Designing a helical minibinder against a DUF1937 family protein

The site on this DUF1937 family protein from Gammaproteobacteria poses a problem of mixed chemistry. Its helices and loops display nonpolar side chains alongside both acidic and basic ones. A binder must cover the greasy surface without stranding a charge away from water or a suitable partner. Here the starting point is a helical minibinder of 65 residues.

Target sequence: MSAKQKIPVVYVAGPYRAATRELIAENIAVARSVAVATARLGWFPLCPHTNTAHFDDDLPGQDEFFLDGTLALMERCDAVVLINGWRYSAGTLGEIHRARELGMPIFACLEDLPSADRFAGRAVQSCAKCQGDGHYWLAGASAHPSNRFICVSCKGTGKHLGMTVVNAHDLVTRNAS

Starting binder sequence: MKEFSLSFLEDEQNREFLKYLVEILRDLGDDITEEDYIEKLKKDEGAYELLKEFIKYMKMIERRR

This is the structural model for those sequences.
């Protein structure tokens, strides 16, 4: 399998559901606007709001399907950026949970999102969860390859970018040392 | 004044999901305590419904593991 160009992909996470169709359309428009802004920073955006806009009109009662699908897409991204209002969206909170489990960088607002070039050019650090191995062996199991458990934190690479889940305060504090 | 019943939080699993929601909020920059959030739930229908929906999604996610 050949190496691919590493264009950073950002998942745009935020509220979708609302009390009226007009309010849903506003949520989609906000998400689209954020996605465009990430593209101006050099990221390739994945925005589920525009990908499946209004699908719930045609597929009622399919909340689990949409959640499963968006989670599957999110876990393939390099980072998550949150739209204002994420605190009031159960779906977005679930995505934050999954991203935290995977050790994905989460940027709490668009203003905290670095340019894609800065993100891609950050110093690489060894993954602390697996100590740089990229995997674990199942407890008590032999070292046979079938017993290997990929470290989900670093996605098997053994490396992280030198960023954490941060707000602007956390970035300033670390840099001011 | 009591606006919404929080009896569903007597369930240990539901209470743990509440604690986790507050942890997420704090990790992402909110200065809120569990006690503050519980008081909000009593009076704010949006927060009340959000927590119930969050618990539903967390239970769905946990079953897939």
């Amino acid at each position: 399998m050949s190496a691919k160009q590493k264009i950073p992909v950002v998942y745009v996470a935020g509220p979708y559901r609302a009390a009226t169709r007009e309010l849903i359309a506003e949520n989609i428009a906000v998400a689209r606007s954020v996605a465009v802004a990430t593209a101006r920073l050099g990221w390739f955006p994945l925005c589920p709001h525009t990908n499946t806009a209004h699908f719930d009109d045609d597929l009622p009662g399919q909340d689990e399907f949409f959640l499963d699908g968006t989670l599957a897409l999110m876990e393939r991204c390099d980072a998550v950026v949150l739209i204002n209002g994420w605190r009031y969206s159960a779906g977005t909170l679930g995505e934050i949970h999954r991203a935290r489990e995977l050790g994905m960088p989460i940027f709490a607002c668009l203003e905290d999102l670095p340019s894609a070039d800065r993100f891609a050019g950050r110093a690489v650090q060894s993954c602390a969860k697996c100590q740089g191995d990229g995997h674990y062996w199942l407890a008590g199991a032999s070292a046979h390859p079938s017993n290997r458990f990929i470290c989900v934190s670093c996605k098997g690479t053994g490396k992280h970018l030198g960023m954490t889940v941060v707000n602007a305060h956390d970035l300033v504090t670390r840099n001011a040392s | 004044m009591k606006e919404f019943s929080l009896s569903f939080l007597e369930d240990e699993q539901n209470r743990e999901f509440l604690k986790y929601l507050v942890e997420i909020l704090r990790d992402l920059g909110d200065d809120i305590t569990e006690e503050d959030y519980i008081e909000k739930l009593k009076k704010d229908e949006g927060a009340y419904e959000l927590l119930k929906e969050f618990i539903k999604y967390m239970k769905m996610i946990e079953r897939r593991r």

All structures and binding effects described here are computed, and none has been measured. Each round makes one or more substitutions in the current lead, the best design so far, and is judged against it. Substituted positions always belong to the binder.

Round 1. The substitutions are L51->F + R65->K. L51, in helix 3, has no lasting contact with the target, while R65, at the C-terminus, forms a salt bridge with target E101. Looking at this pair, the predicted binding verdict is favorable, and the variant becomes the current lead. F51 also stays clear of the target. K65 keeps the bridge, though near the like charge of target R98, and binder I24 gains contact with target H97. Neither substitution can be credited separately.

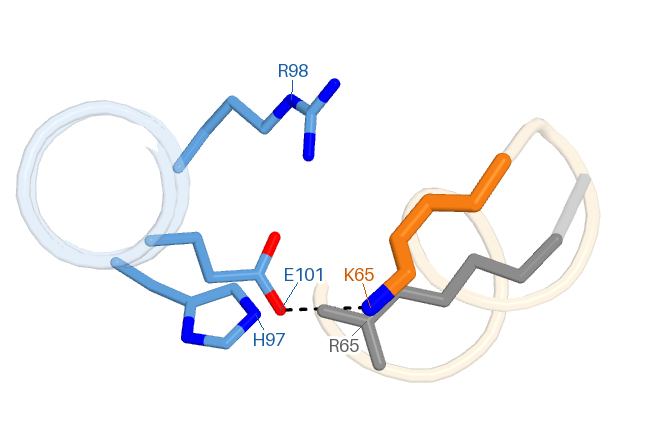
R65->K is shown with target H97, R98 and E101, with the old side chain gray, the new one orange and target residues blue, as in all the close-ups. These views use one predicted model apiece and draw its polar contacts as dashes; the text goes by what most predictions agree on, which may be fewer bonds.

Round 2. L25->V shortens a helix 1 residue that grazes target W86 and R87. Adding it to the binder should make binding about the same, so the lead stands. Valine makes no lasting target contact, which suggests that the leucine's light touch contributes little.

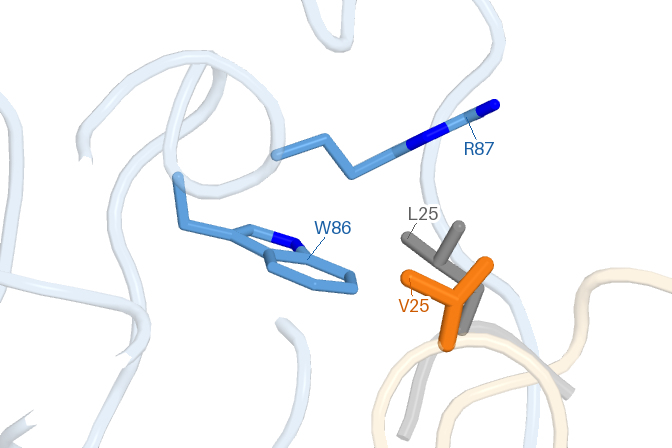
L25->V is shown with target W86 and R87.

Round 3. I61->L alters a helix 3 residue that rests against target L71, G94 and H97. For this binder, the substitution is predicted to be roughly binding-neutral and is not kept. Leucine brushes the same residues and target L67, while binder I24 loses target H97. A branched side chain of equal volume appears to be an adequate replacement.

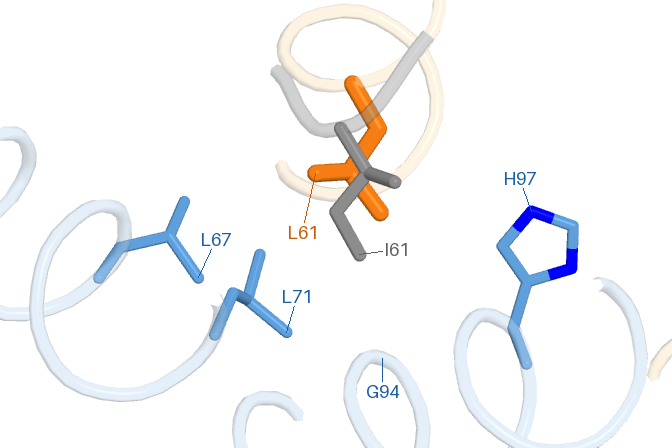
I61->L is shown with target L67, L71, G94 and H97.

Round 4. E49->K reverses a charge in helix 3, at a position with no persistent target contact. The computed verdict on binding is favorable, and K49 joins the current lead. The lysine makes no such contact either, so any benefit is presumably indirect, perhaps through long-range electrostatics or the balance of charges along the helix.

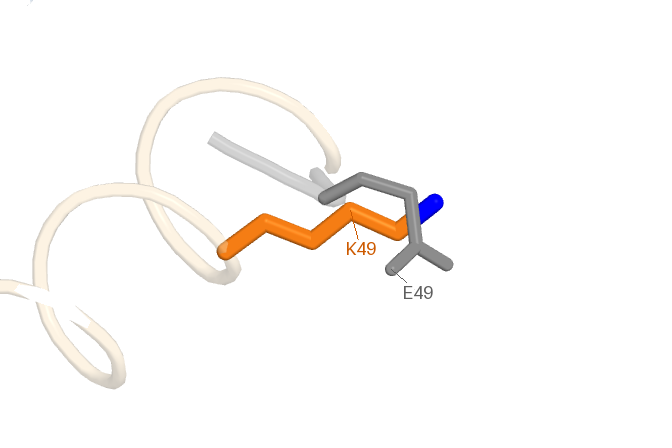
E49->K is shown, with no target residue near enough to draw.

Round 5. In D27->T + K43->E, the helix 1 aspartate starts in a salt bridge with target R100, and the helix 2 lysine lies away from the interface. Adding both should leave binding much as it was, and the lead is unchanged. T27 hydrogen-bonds to target R100, while E43 finds no partner. A neutral polar group may serve this arginine adequately, although the two substitutions could offset each other.

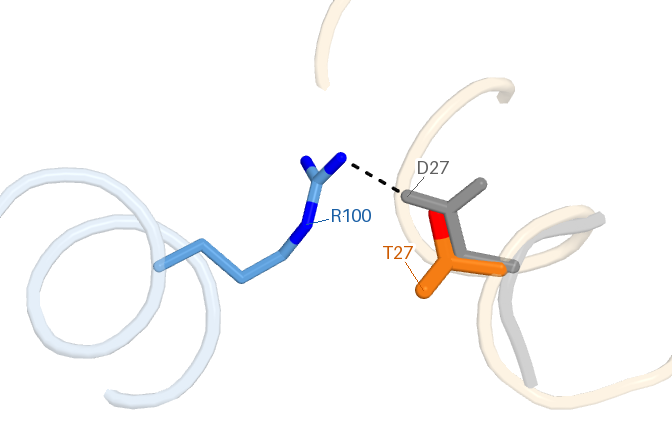
D27->T is shown with target R100.

Round 6. K43->I + R64->T combines the same noncontacting helix 2 position with one in the C-terminal tail. R64 lies against target D68 and L71 and forms salt bridges with target D68 and E75, close to the like-charged target R98. For this binder, the pair is predicted to hinder binding and is dropped. T64 touches only target D68, and I43 touches no target residue. Shorter reach at position 64 may be responsible, but a greasy residue at 43 could carry its own cost.

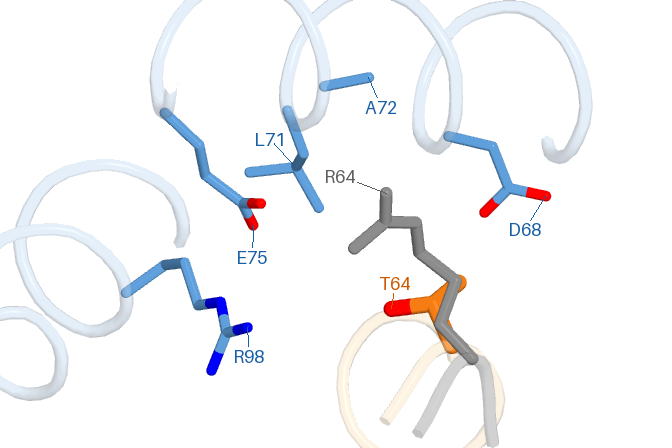
R64->T is shown with target D68, L71, A72, E75 and R98.

Round 7. E16->K reverses the charge of a helix 1 residue that makes no regular contact with the target. Looking at this substitution, the predicted binding verdict is strongly favorable, and K16 is carried forward. The lysine remains outside the interface, so contacts do not explain the gain. As with E49->K, an effect on the binder's overall charge or its fold is plausible.

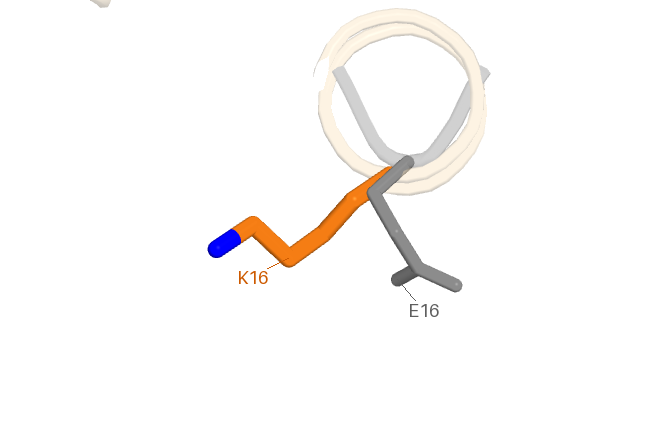
E16->K is shown, with no target residue near enough to draw.

Round 8. R63->E changes a residue at the end of helix 3 that forms a salt bridge with target E64. Adding it should make binding weaker, so R63 stays. The new glutamate sits close to the target's glutamate, and binder L28 loses contact with target V165. Exchanging attraction for repulsion is the likely cost, showing that the placement of a charge matters.

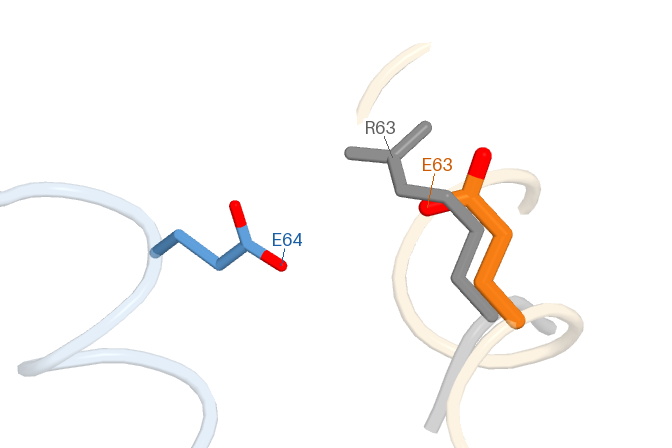
R63->E is shown with target E64.

Round 9. I61->M replaces the isoleucine that, in the current lead, sits against target L71 and G94. For this binder, the substitution is expected to hinder binding severely and is discarded. Methionine keeps both contacts and extends to target H97 and R98. Binder Y20 gains a hydrogen bond to target H97, while binder I24 loses its contact there. A wider reach need not mean a better fit: the long, flexible chain may suit this spot less well than compact isoleucine or leucine.

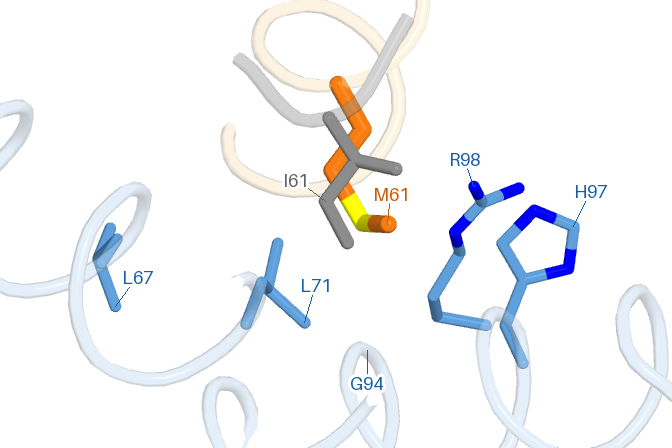
I61->M is shown with target L67, L71, G94, H97 and R98.

Round 10. M58->Y + R63->W puts two aromatic residues into helix 3, where M58 leans on target H97 and R63 pairs with target E64. The computed verdict on binding is strongly unfavorable, and neither is kept. Neither ring makes a lasting target contact. Helix 1 also rearranges its contacts: Y20 gains hydrogen bonds to target H97 and R100, but I24 loses target I96 and H97. The lost salt bridge and nonpolar packing probably outweigh the new bonds, though the cost cannot be divided between the substitutions.

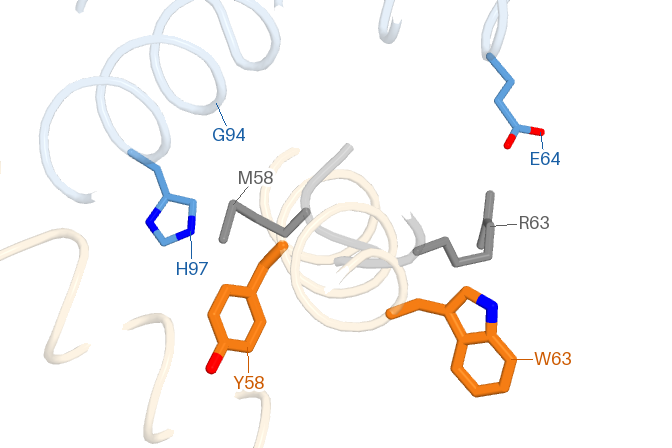
M58->Y + R63->W is shown with target E64, G94 and H97.

Round 11. F54->I + M60->K also lies in helix 3, where F54 covers target L93 and M60 meets target E64 and L67. Adding this pair should make binding much weaker, and the lead stands. I54 contacts target A90 and L93, while K60 retains only target L67. Binder L50 loses target S89 and L93, and the bridge from binder R63 to target E64 disappears. Either the missing ring or the new charge beside a leucine might unsettle the helix.

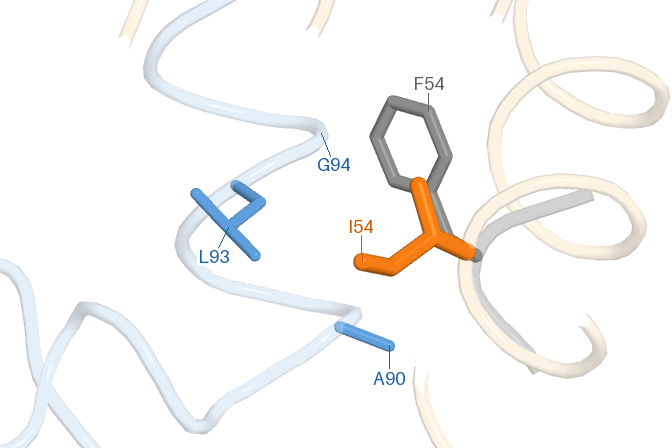
F54->I is shown with target A90, L93 and G94.

Round 12. L28->I + F54->N changes helix 1, where L28 nestles against target W86, I96 and V165, together with the phenylalanine over target L93. For this binder, the pair is predicted to hinder binding greatly and is set aside. The variant yields no reliable bound arrangement, so its contacts cannot be read. A polar amide may be a poor partner for leucine, and altered branching at position 28 may spoil the fit. Both failures involving F54 include a second substitution, so its importance remains an inference.

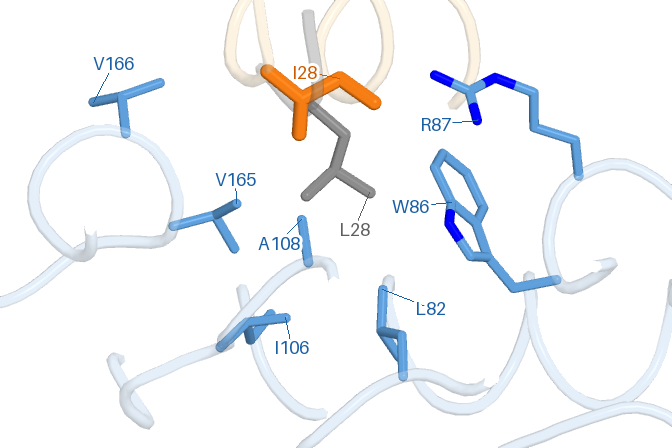
L28->I is shown with target L82, W86, R87, I106, A108, V165 and V166, with the variant laid onto the earlier design's pose.

Round 13. I24->Y + D27->Y enlarges two helix 1 residues. I24 lies against target I96, H97 and R100, and D27 forms a salt bridge with that arginine. Looking at this pair, the predicted binding verdict is strongly unfavorable, so the lead is retained. Y24 keeps those neighbors and hydrogen-bonds to target H97, while Y27 touches target R100 and V172 without a salt bridge. Since the variant containing T27 also lacks that bridge and holds level, crowding by the rings seems a likelier cause than lost charge alone.

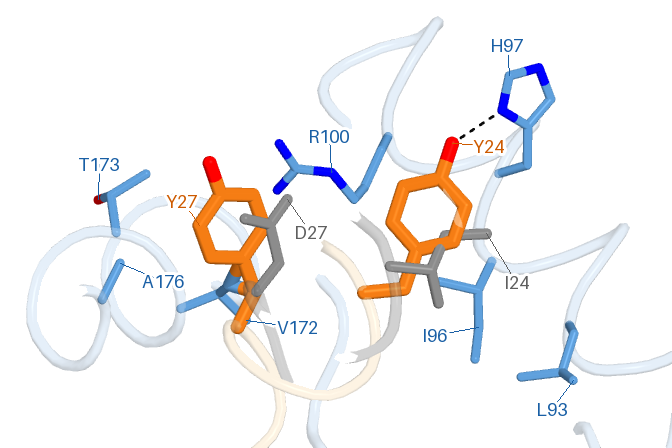
I24->Y + D27->Y is shown with target L93, I96, H97, R100, V172, T173 and A176.

Round 14. R64->M removes the tail arginine that contacts target L71 and bridges to target D68 and E75. Adding it should make little difference to binding, and it is not adopted. Methionine lies against target L67 and D68. Nonpolar contact and relief of repulsion from target R98 may compensate for the lost bridges.

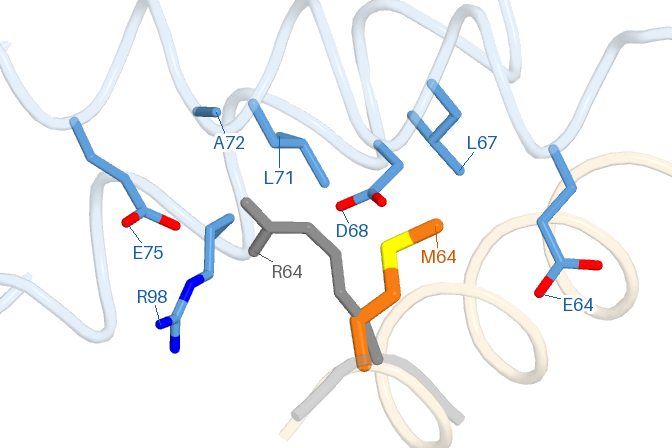
R64->M is shown with target E64, L67, D68, L71, A72, E75 and R98.

Round 15. D30->L changes the loop after helix 1, where the aspartate forms a salt bridge with target R87. For this binder, the substitution is expected to hinder binding, so D30 remains. Leucine still touches the arginine but cannot complement its charge, which probably accounts for the loss.

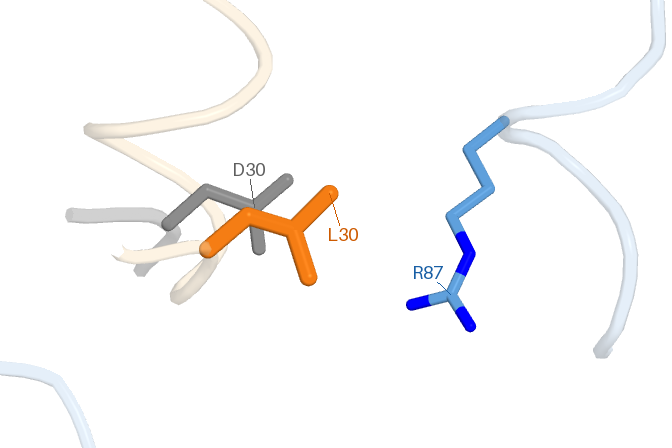
D30->L is shown with target R87.

Round 16. E53->I replaces a helix 3 residue that contacts target A90. Its salt bridge to target R17, seen in the starting design, is absent from the current lead. The computed verdict on binding is about neutral, and the lead stays. Isoleucine keeps the contact with target A90 amid a few shifts elsewhere, suggesting that this position does not need a charge.

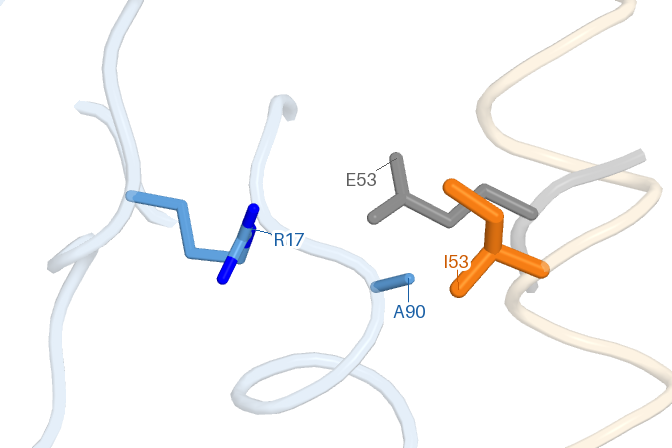
E53->I is shown with target R17 and A90.

Round 17. I61->V trims one carbon from the side chain against target L71 and G94. Adding it should make binding weaker, and I61 is retained. Valine only skims target L71 and R98 and no longer reaches target G94. With leucine tolerated and methionine penalized, this position appears to need both sufficient volume and a compact shape.

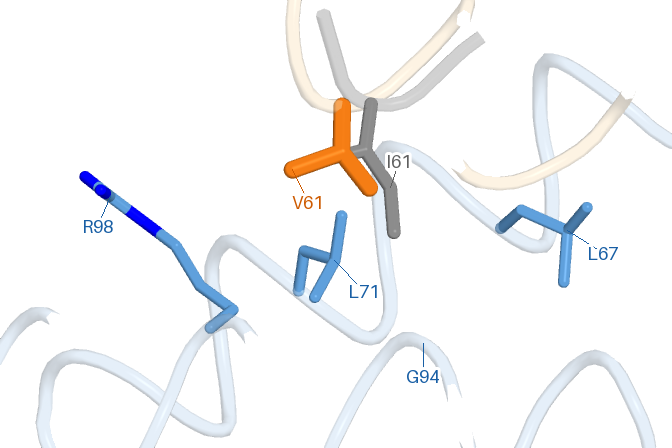
I61->V is shown with target L67, L71, G94 and R98.

Round 18. R64->K exchanges one basic residue for another where arginine contacts target L71 and pairs with target D68 and E75. For this binder, the substitution is predicted to hinder binding severely and is not kept. Lysine touches only target D68 and forms neither bridge. Lost bridges cannot be the whole explanation, because methionine manages without them. Lysine, like threonine, reaches neither target L67 nor L71, so contact with one of these leucines may matter, and an unpaired charge may add to the cost.

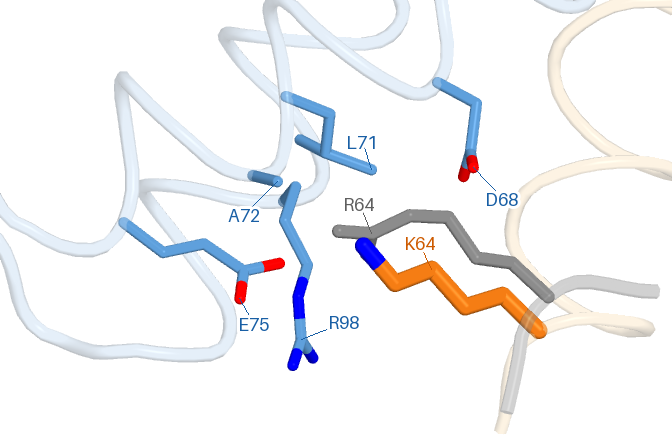
R64->K is shown with target D68, L71, A72, E75 and R98.

The best design overall is the lead from round 7, carrying E16->K + E49->K + L51->F + R65->K. It is predicted to bind far better than the starting design, and its interface is modelled with confidence. None of the four new residues makes a lasting target contact in the final complex.

Final binder sequence: MKEFSLSFLEDEQNRKFLKYLVEILRDLGDDITEEDYIEKLKKDEGAYKLFKEFIKYMKMIERRK

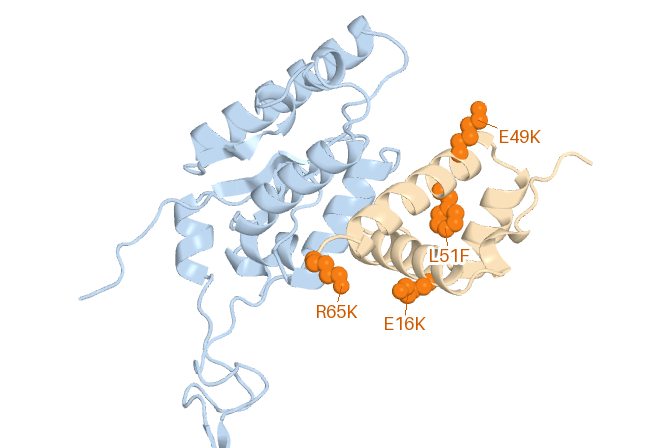
The whole final complex is shown with the target pale blue, the binder pale orange and the side chains that differ from the start as orange spheres.

The predictions favor a binder that lays two helices across the target's nonpolar surface. From helix 1, L21, I24 and L28 cover target L93, I96, W86 and V165, with Y20 beside target H97. From helix 3, L50, F54, Y57, M58 and M60 meet target residues 88 to 91, L93, H97 and L67. The evidence for keeping positions 24, 28, 54, 58 and 60 comes only from paired substitutions, whereas position 61 clearly prefers isoleucine or leucine against target L71 and G94.

Around this core, the predictions favor aspartate at binder position 30 for target R87, arginine at 63 for target E64, and arginine or methionine at 64 near target D68. Acidic residues at 23 and 27 face target R100, although threonine appears tolerable at 27. Positions 25 and 53 allow some latitude, and lysine is preferred to glutamate at 16 and 49, outside the interface. The computed results argue against methionine or valine at 61, lysine at 64, an acid facing target E64, a nonpolar residue at 30 and, less certainly, bulky rings in place of the existing contact residues.